Biochemist: The target is a DUF2017 family protein from an Actinomycetota bacterium: MRRRRQSGPIESNDDGTYTLNLGEYEKEVLTSFTDQLKQLITGDADDPRVRRLFPVAYAQDEEANNEYQRFMREELVASRVAAIDQVTGFLSGHDPITAAELSGLMMTINGLRLVMGTLLDVTDDGAEPEFDDEDDPLAAQWQLYGWLGWFLEWIVDAQASD

The starting binder is a nanobody, numbered sequentially along its chain: QVQLVESGGGLVQAGDSLRLSCAASGRINFPFYLGWFRQAPGKERERVASINTFGRRIDYADSVKGRFTISRDNAKRTLYLQMNTLKPEDTAVYYCAAILPLLGAYWGQGTQVTVSS

Backbone model:
Amino acid sequence: MRRRRQSGPIESNDDGTYTLNLGEYEKEVLTSFTDQLKQLITGDADDPRVRRLFPVAYAQDEEANNEYQRFMREELVASRVAAIDQVTGFLSGHDPITAAELSGLMMTINGLRLVMGTLLDVTDDGAEPEFDDEDDPLAAQWQLYGWLGWFLEWIVDAQASD
Amino acid sequence: QVQLVESGGGLVQAGDSLRLSCAASGRINFPFYLGWFRQAPGKERERVASINTFGRRIDYADSVKGRFTISRDNAKRTLYLQMNTLKPEDTAVYYCAAILPLLGAYWGQGTQVTVSS
């Protein structure tokens, strides 16, 4: 029998669940990335790597912004940690995931991209630098950023399919 | 805390071989990019060899192609650099690096390789 043609990392099932078509390697990569994200968002609040996850609400009023961050940050962190823990849970298994679990995966992948975008200084136009040197360490991080975007697009497409 | 520790450097004669090791300690889980870099006196640090584990690509600087081989042992969490047919031009402090996508780059303290003519 011919090997199944690759249909992408996410398949919609007839019962409203989704199947993750990720190899063991991709699951280990994602598990590592989600663990790193969890470490960052539960760590130092002033870490510049997470600034896009917790945008400044009152740029001209430091006291008002500090009140906003104090009030909202704990809730935002708790929500992201819950999604990360859920994702780590189902990445270790082989069962189809629910629509709610897929939404948590989407939020987690988006969070990874926001942190990566800060590290790579990605602008709104998404311009990618050219690398003359294939061995530039920064090129590897851009490759990962691109892969996360590709995966996110598949998640969005799966949610929109009927 | 994450630490990388290089070993295996030393003084050798031209034509000799050395194998460098880089052991990871702490919470380094599945590095995305692993590499060996070197810095000769008065020169900038340059990449010697690298593994992009996501793209499954191994790259070498032109000056070491065919002589050096990068490899890793995931079970031991160790990166290796086999250096054959060493030349005086290979004299440098050699550093290993591991890049975690979100936590950034971690560097060892370096190991000296000296190749006499």

How does it sit?

Structural biologist: It has no reliable placement on the target. All structures and binding outcomes here are computed, not measured.

Biochemist: The first mutant changes the binder's CDR1, where no contacts can be assigned. Does R27S+Y33L tighten or loosen the modelled complex?

Structural biologist: It loosens it. The placement stays uncertain, so contacts offer no explanation.

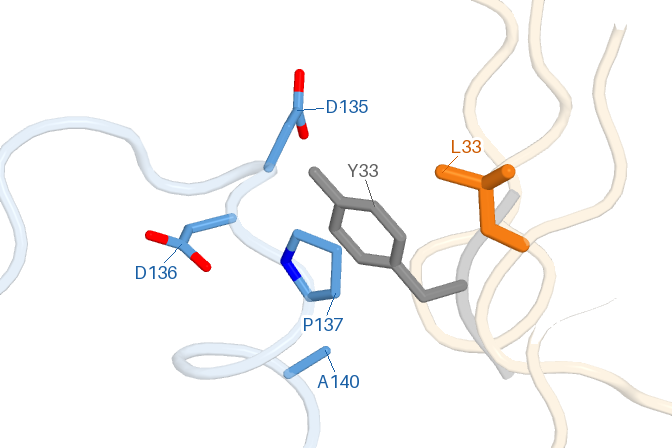
Y33L near target D135, P137 and A140, with old side chains gray, new ones orange and target residues blue. Dashes in these pictures mark polar contacts in a single prediction; the description keeps to bonds found in a majority of the models.

Biochemist: Suppose F30H+Y33V+L103G were present, again at positions without known partners. Would the binder be poorer?

Structural biologist: Yes, it is predicted to be poorer, and still lacks a settled position.

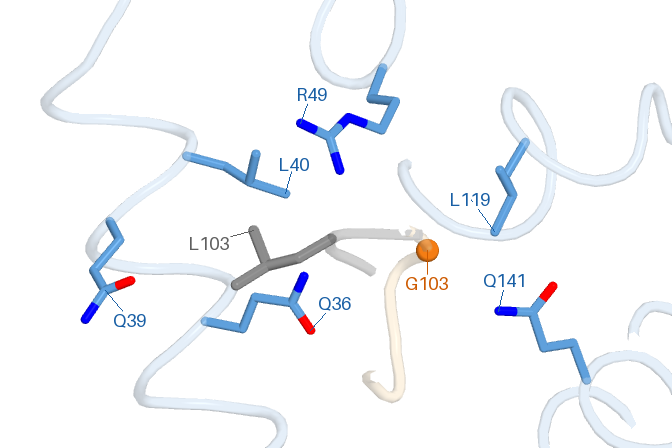
L103G near target Q36, L40 and R49.

Biochemist: How does F32G+G55P+G104R, spanning all three unplaced CDRs, alter the interaction?

Structural biologist: The predicted interaction is diminished. Glycine and proline alter loop flexibility, but no dependable structure links that to the result.

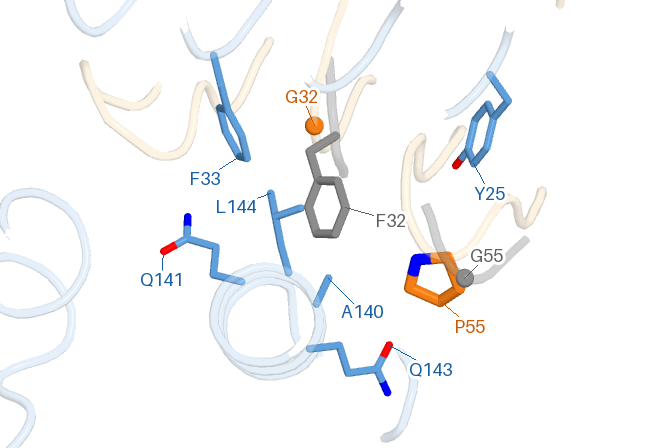
F32G+G55P near target F33, Q143 and L144.

Biochemist: Is Y33K+N52W+R57N, also without contacts to go on, likely to make it stickier?

Structural biologist: No, it is predicted to be less sticky and remains unplaced. The starting design stays the current lead.

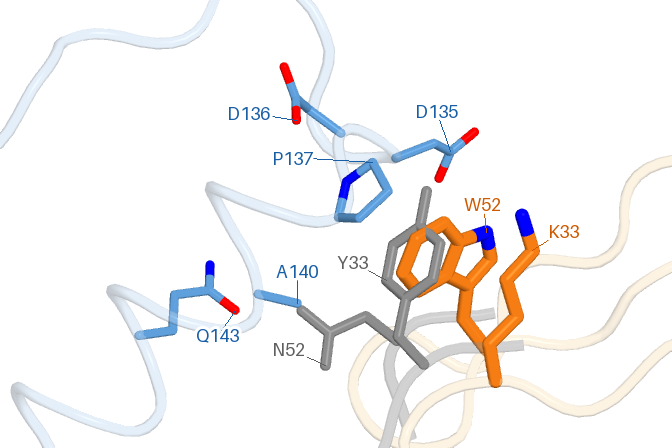
N52W+Y33K near target D135, P137 and Q143.

Biochemist: Does N29Y+G55R+P101A, one change in each unplaced CDR, tighten or loosen the modelled complex?

Structural biologist: It tightens it greatly and becomes the current lead, with a defined placement. Binder Y29 lies against target D35 and Q36 and hydrogen-bonds to Q39. Binder R55 hydrogen-bonds to target Q143, and binder A101 meets target F33. The longer side chains may supply anchors while losing proline frees CDR3, but their contributions are inseparable.

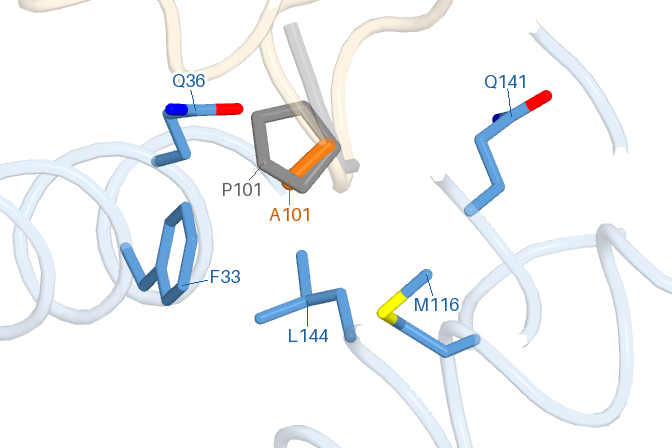
P101A near target F33, Q36 and M116.

Biochemist: Binder Y33 now hydrogen-bonds to target D135's backbone and rests on P137 and A140. Binder F54 contacts target L144 and W147, while binder L100 grazes target Q36. Would Y33D+F54L+L100Y make a poorer binder?

Structural biologist: Yes, far poorer in the prediction, and the defined placement vanishes. Putting aspartate beside an acidic target loop is one plausible cause.

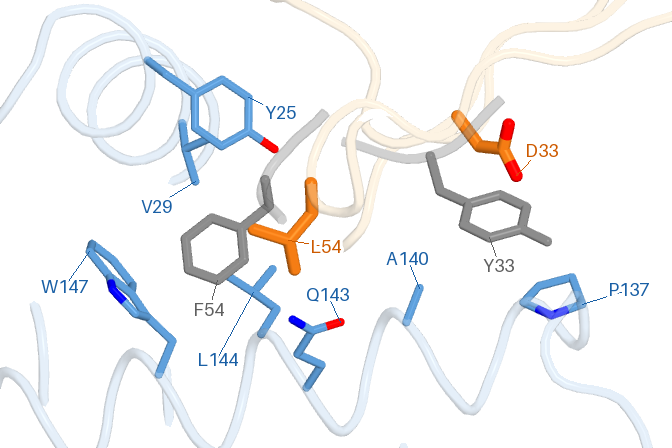
F54L+Y33D near target P137, L144 and W147.

Biochemist: Binder F30 touches target V29, and its backbone bonds to S32. Binder I99 contacts target P137 and Q141. How does F30I+I99D alter the interaction?

Structural biologist: The predicted interaction is enhanced, making this the current lead. Binder I30 keeps those contacts and adds target Y25, while binder D99 hydrogen-bonds to target Q141. A carboxylate probably suits that amide better than a hydrocarbon does, though either change could be responsible.

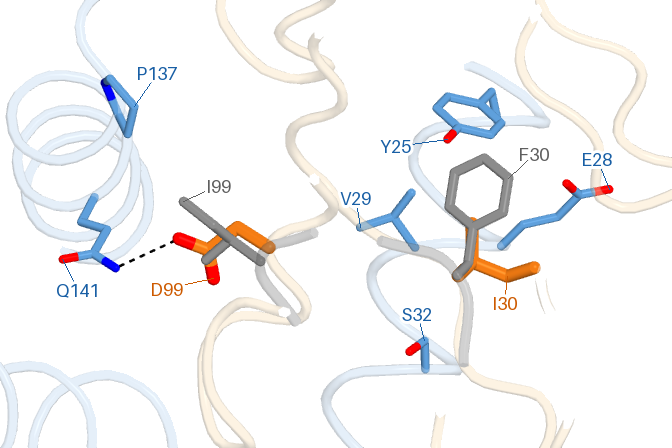
F30I+I99D near target Y25, V29 and Q141.

Biochemist: Binder R27 hydrogen-bonds to target Q39, binder F32 nestles among target F33, A140, Q141 and L144, and binder Y33 holds the acidic loop. Is R27T+F32L+Y33N likely to be stickier?

Structural biologist: No, it is predicted to be less sticky. Threonine has no stable partner, leucine loses target F33 and L144, and asparagine only brushes A140. All three seem too small for the roles they inherit.

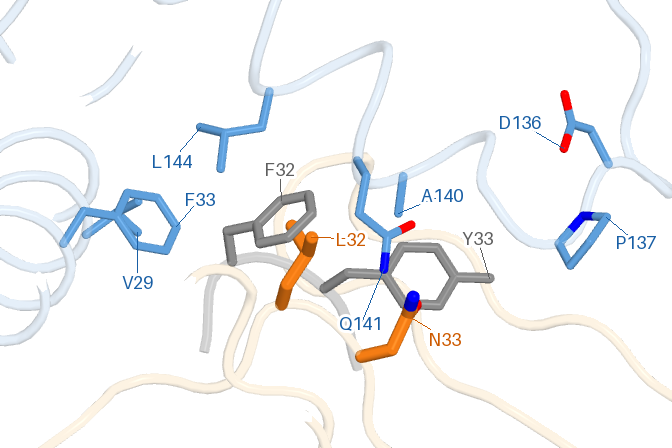
F32L+Y33N near target F33, A140 and L144.

Biochemist: Binder S50 skims target D135, and binder D99 bonds to target Q141. Does S50E+D99Y tighten or loosen the modelled complex?

Structural biologist: It loosens it greatly. Binder E50 presses a negative charge against target D135, probably causing repulsion, and tyrosine trades the side-chain bond to Q141 for contact with target P137.

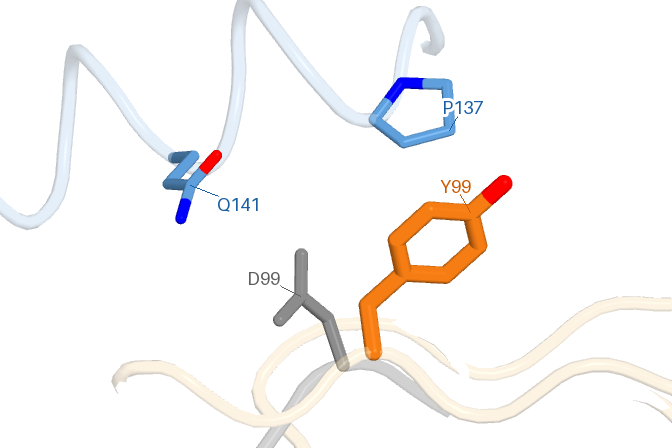
D99Y near target P137 and Q141.

Biochemist: Binder Y29 engages target D35, Q36 and Q39; binder I30 touches target Y25 and V29; binder L103 touches target Q36 and L40. With Y29L+I30L+L103Y, would the binder be poorer?

Structural biologist: Yes, predicted binding is much poorer. Binder L29 retains only target Q36. Yet binder L30 adds target E28, and binder Y103 adds target R49 and a bond to Q39, so the contacts explain the drop poorly.

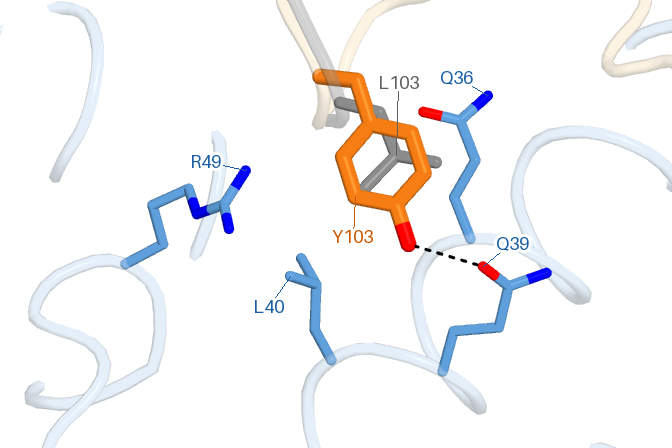
L103Y near target Q39, L40 and R49.

Biochemist: Binder R27 bonds to target Q39, while binder Y33 and, faintly, S50 meet target D135. How does R27Q+Y33D+S50N alter the interaction?

Structural biologist: It is diminished in the model. None of the replacements holds a lasting contact. A new salt bridge from binder R57 to target E134 apparently cannot compensate.

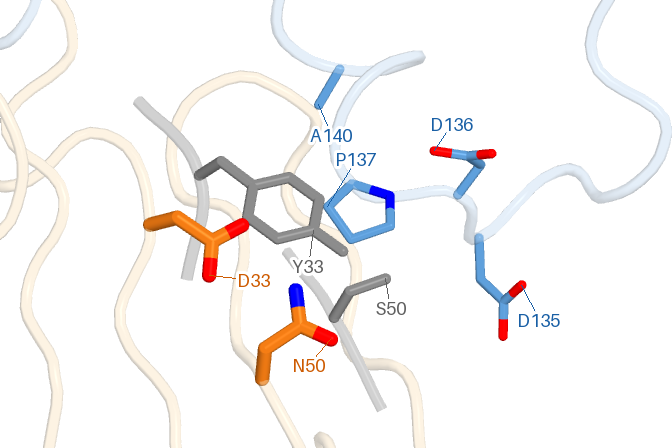
Y33D+S50N near target D135, P137 and A140.

Biochemist: Binder T53 sits against target Y25, E26 and V29, while binder I28 and I58 have no regular partners. Is I28S+T53V+I58T likely to be stickier?

Structural biologist: Yes, it is predicted to be stickier and becomes the current lead. Valine keeps the same neighbours, serine and threonine stay unengaged, and binder I30 and P31 actually loosen their hold on target Y25. Valine may suit this partly greasy patch, but the contacts leave the gain unexplained.

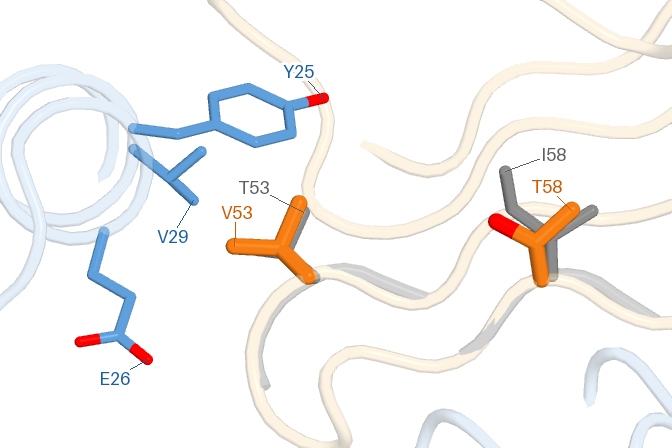
T53V+I58T with target Y25, E26 and V29.

Biochemist: Binder D99 bonds to target Q141, and binder L102 fits among target Q36, L37, L40, L112, V115 and M116. Does D99M+L102F tighten or loosen the modelled complex?

Structural biologist: It loosens it. Methionine gives up the bond and touches target P137. Phenylalanine gains target F33 but loses L37 and L40, suggesting that a flat ring fits this hydrophobic pocket less well than branched leucine.

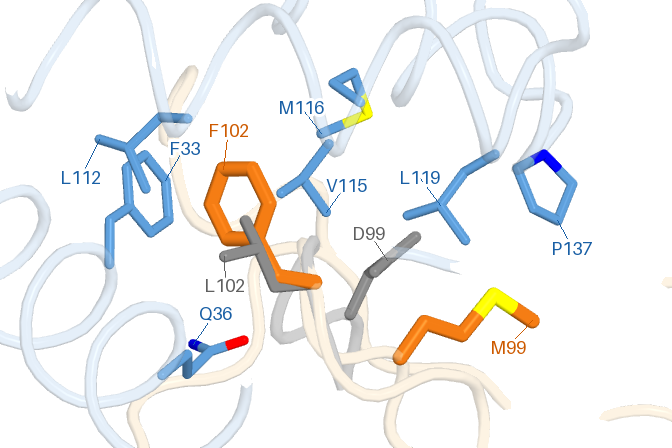
L102F+D99M near target F33, M116 and P137.

Biochemist: Binder F54 now covers target E26, V29, L30, F33, L144 and W147, while binder Y29 and D99 bond to target Q39 and Q141. Would Y29W+F54L+D99S make a poorer binder?

Structural biologist: Yes, a poorer one by prediction. Tryptophan finds no consistent partner, and serine bonds to target P137's backbone instead. Leucine keeps only target L144 and W147, probably because it cannot span the patch.

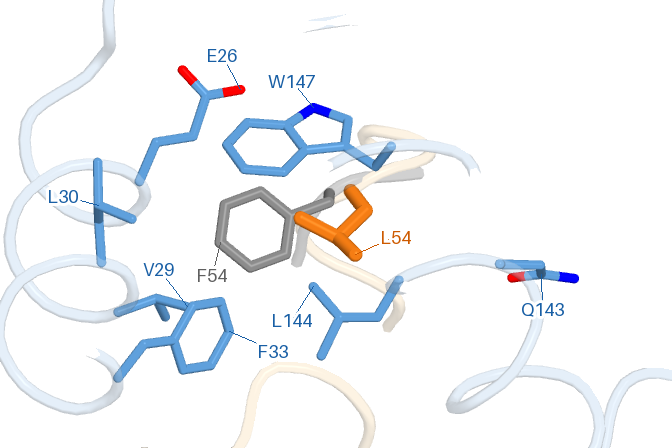
F54L near target V29, L144 and W147.

Biochemist: Binder P31 lightly touches target Y25 and V29, and binder L103 leans on target Q36 and L40. How does P31H+L103N alter the interaction?

Structural biologist: The predicted interaction is sharply diminished. Histidine makes no lasting contact. Asparagine hydrogen-bonds to target Q36 and R49 but leaves L40. Lost hydrophobic packing, or the loss of proline's rigidity, may outweigh those bonds.

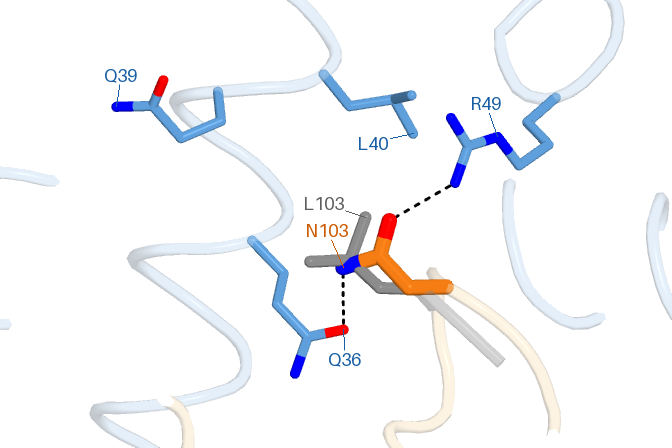
L103N near target Q36, L40 and R49.

Biochemist: Binder Y29 meets target D35, Q36 and Q39, and binder I30 now touches target E28 and V29. Is Y29N+I30L likely to be stickier?

Structural biologist: No, predicted binding is about unchanged, so the current lead stays. Asparagine hydrogen-bonds to target D35 and the S32 backbone, perhaps replacing tyrosine's bond. Leucine loses target V29 but keeps E28. This suggests that I30L was not the main problem in Y29L+I30L+L103Y.

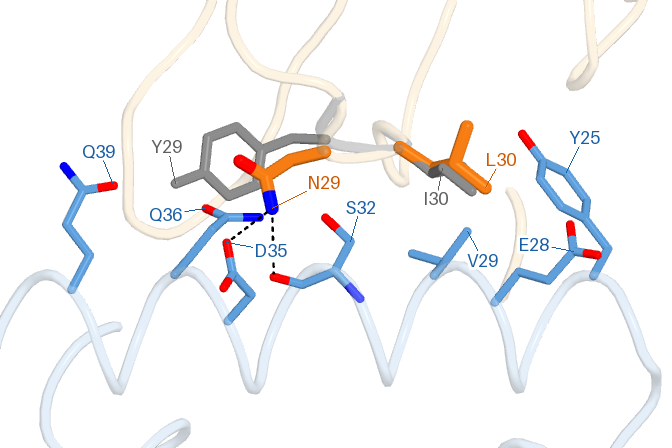
Y29N+I30L near target S32, D35 and Q39.

Biochemist: Binder Y33 holds target D135, P137 and A140, and binder L102 occupies its hydrophobic pocket. Does Y33S+L102F tighten or loosen the modelled complex?

Structural biologist: It loosens it greatly. Serine loses those contacts, and binder R47 loses its salt bridge to target D133. Phenylalanine reaches target F33, L144 and L148 but again leaves L37 and L40. Releasing the acidic loop may explain the larger drop than with D99M+L102F.

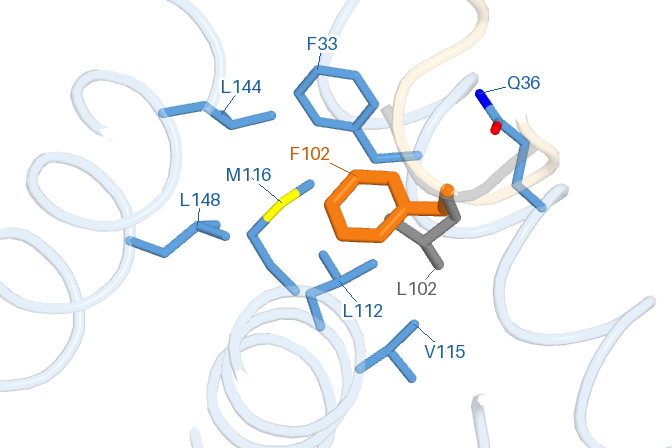
L102F near target F33, L144 and L148.

Biochemist: Which design comes out best overall?

Structural biologist: The one carrying I28S+N29Y+F30I+T53V+G55R+I58T+I99D+P101A, with a confidently modelled interface and far better predicted binding than the start: QVQLVESGGGLVQAGDSLRLSCAASGRSYIPFYLGWFRQAPGKERERVASINVFRRRTDYADSVKGRFTISRDNAKRTLYLQMNTLKPEDTAVYYCAADLALLGAYWGQGTQVTVSS

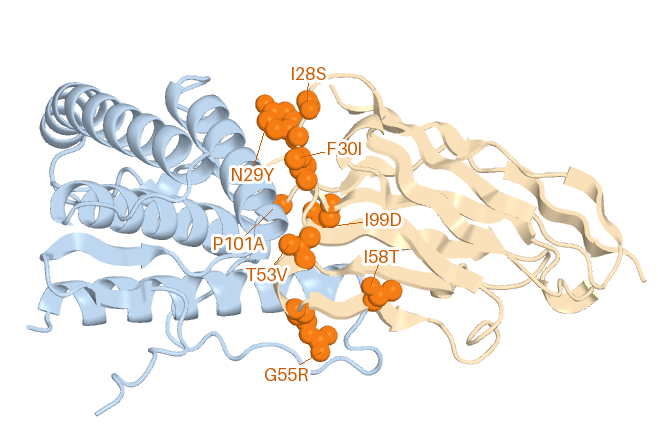
The final complex, with the target pale blue, the binder pale orange and side chains differing from the start as orange spheres.

Biochemist: So what does this target want from a binder?

Structural biologist: The predictions favor hydrophobic anchors on its helices, though every mutant combines changes, so individual preferences are inferences. Binder F32 and F54 supply rings around target F33 and L144, with small A101 nearby. Binder L102 fills the pocket by target L37, L112 and M116, and binder L103 covers target L40.

Polar partners surround that core. Binder R27 bonds to target Q39, binder D99 to target Q141, and CDR3's backbone to target Q36. Binder position 29 appears to accept tyrosine or asparagine, both able to hydrogen-bond, and position 30 isoleucine or leucine. The target's acidic loop is held by binder Y33 and by salt bridges from binder R47, R55 and R57, while binder R56 pairs with target E26.

The predictions argue against new acids at binder positions 33 and 50, shrinking the aromatics at 32, 33 and 54, replacing D99, and exchanging the leucines at 102 and 103 for rings or, at 103, a polar side chain.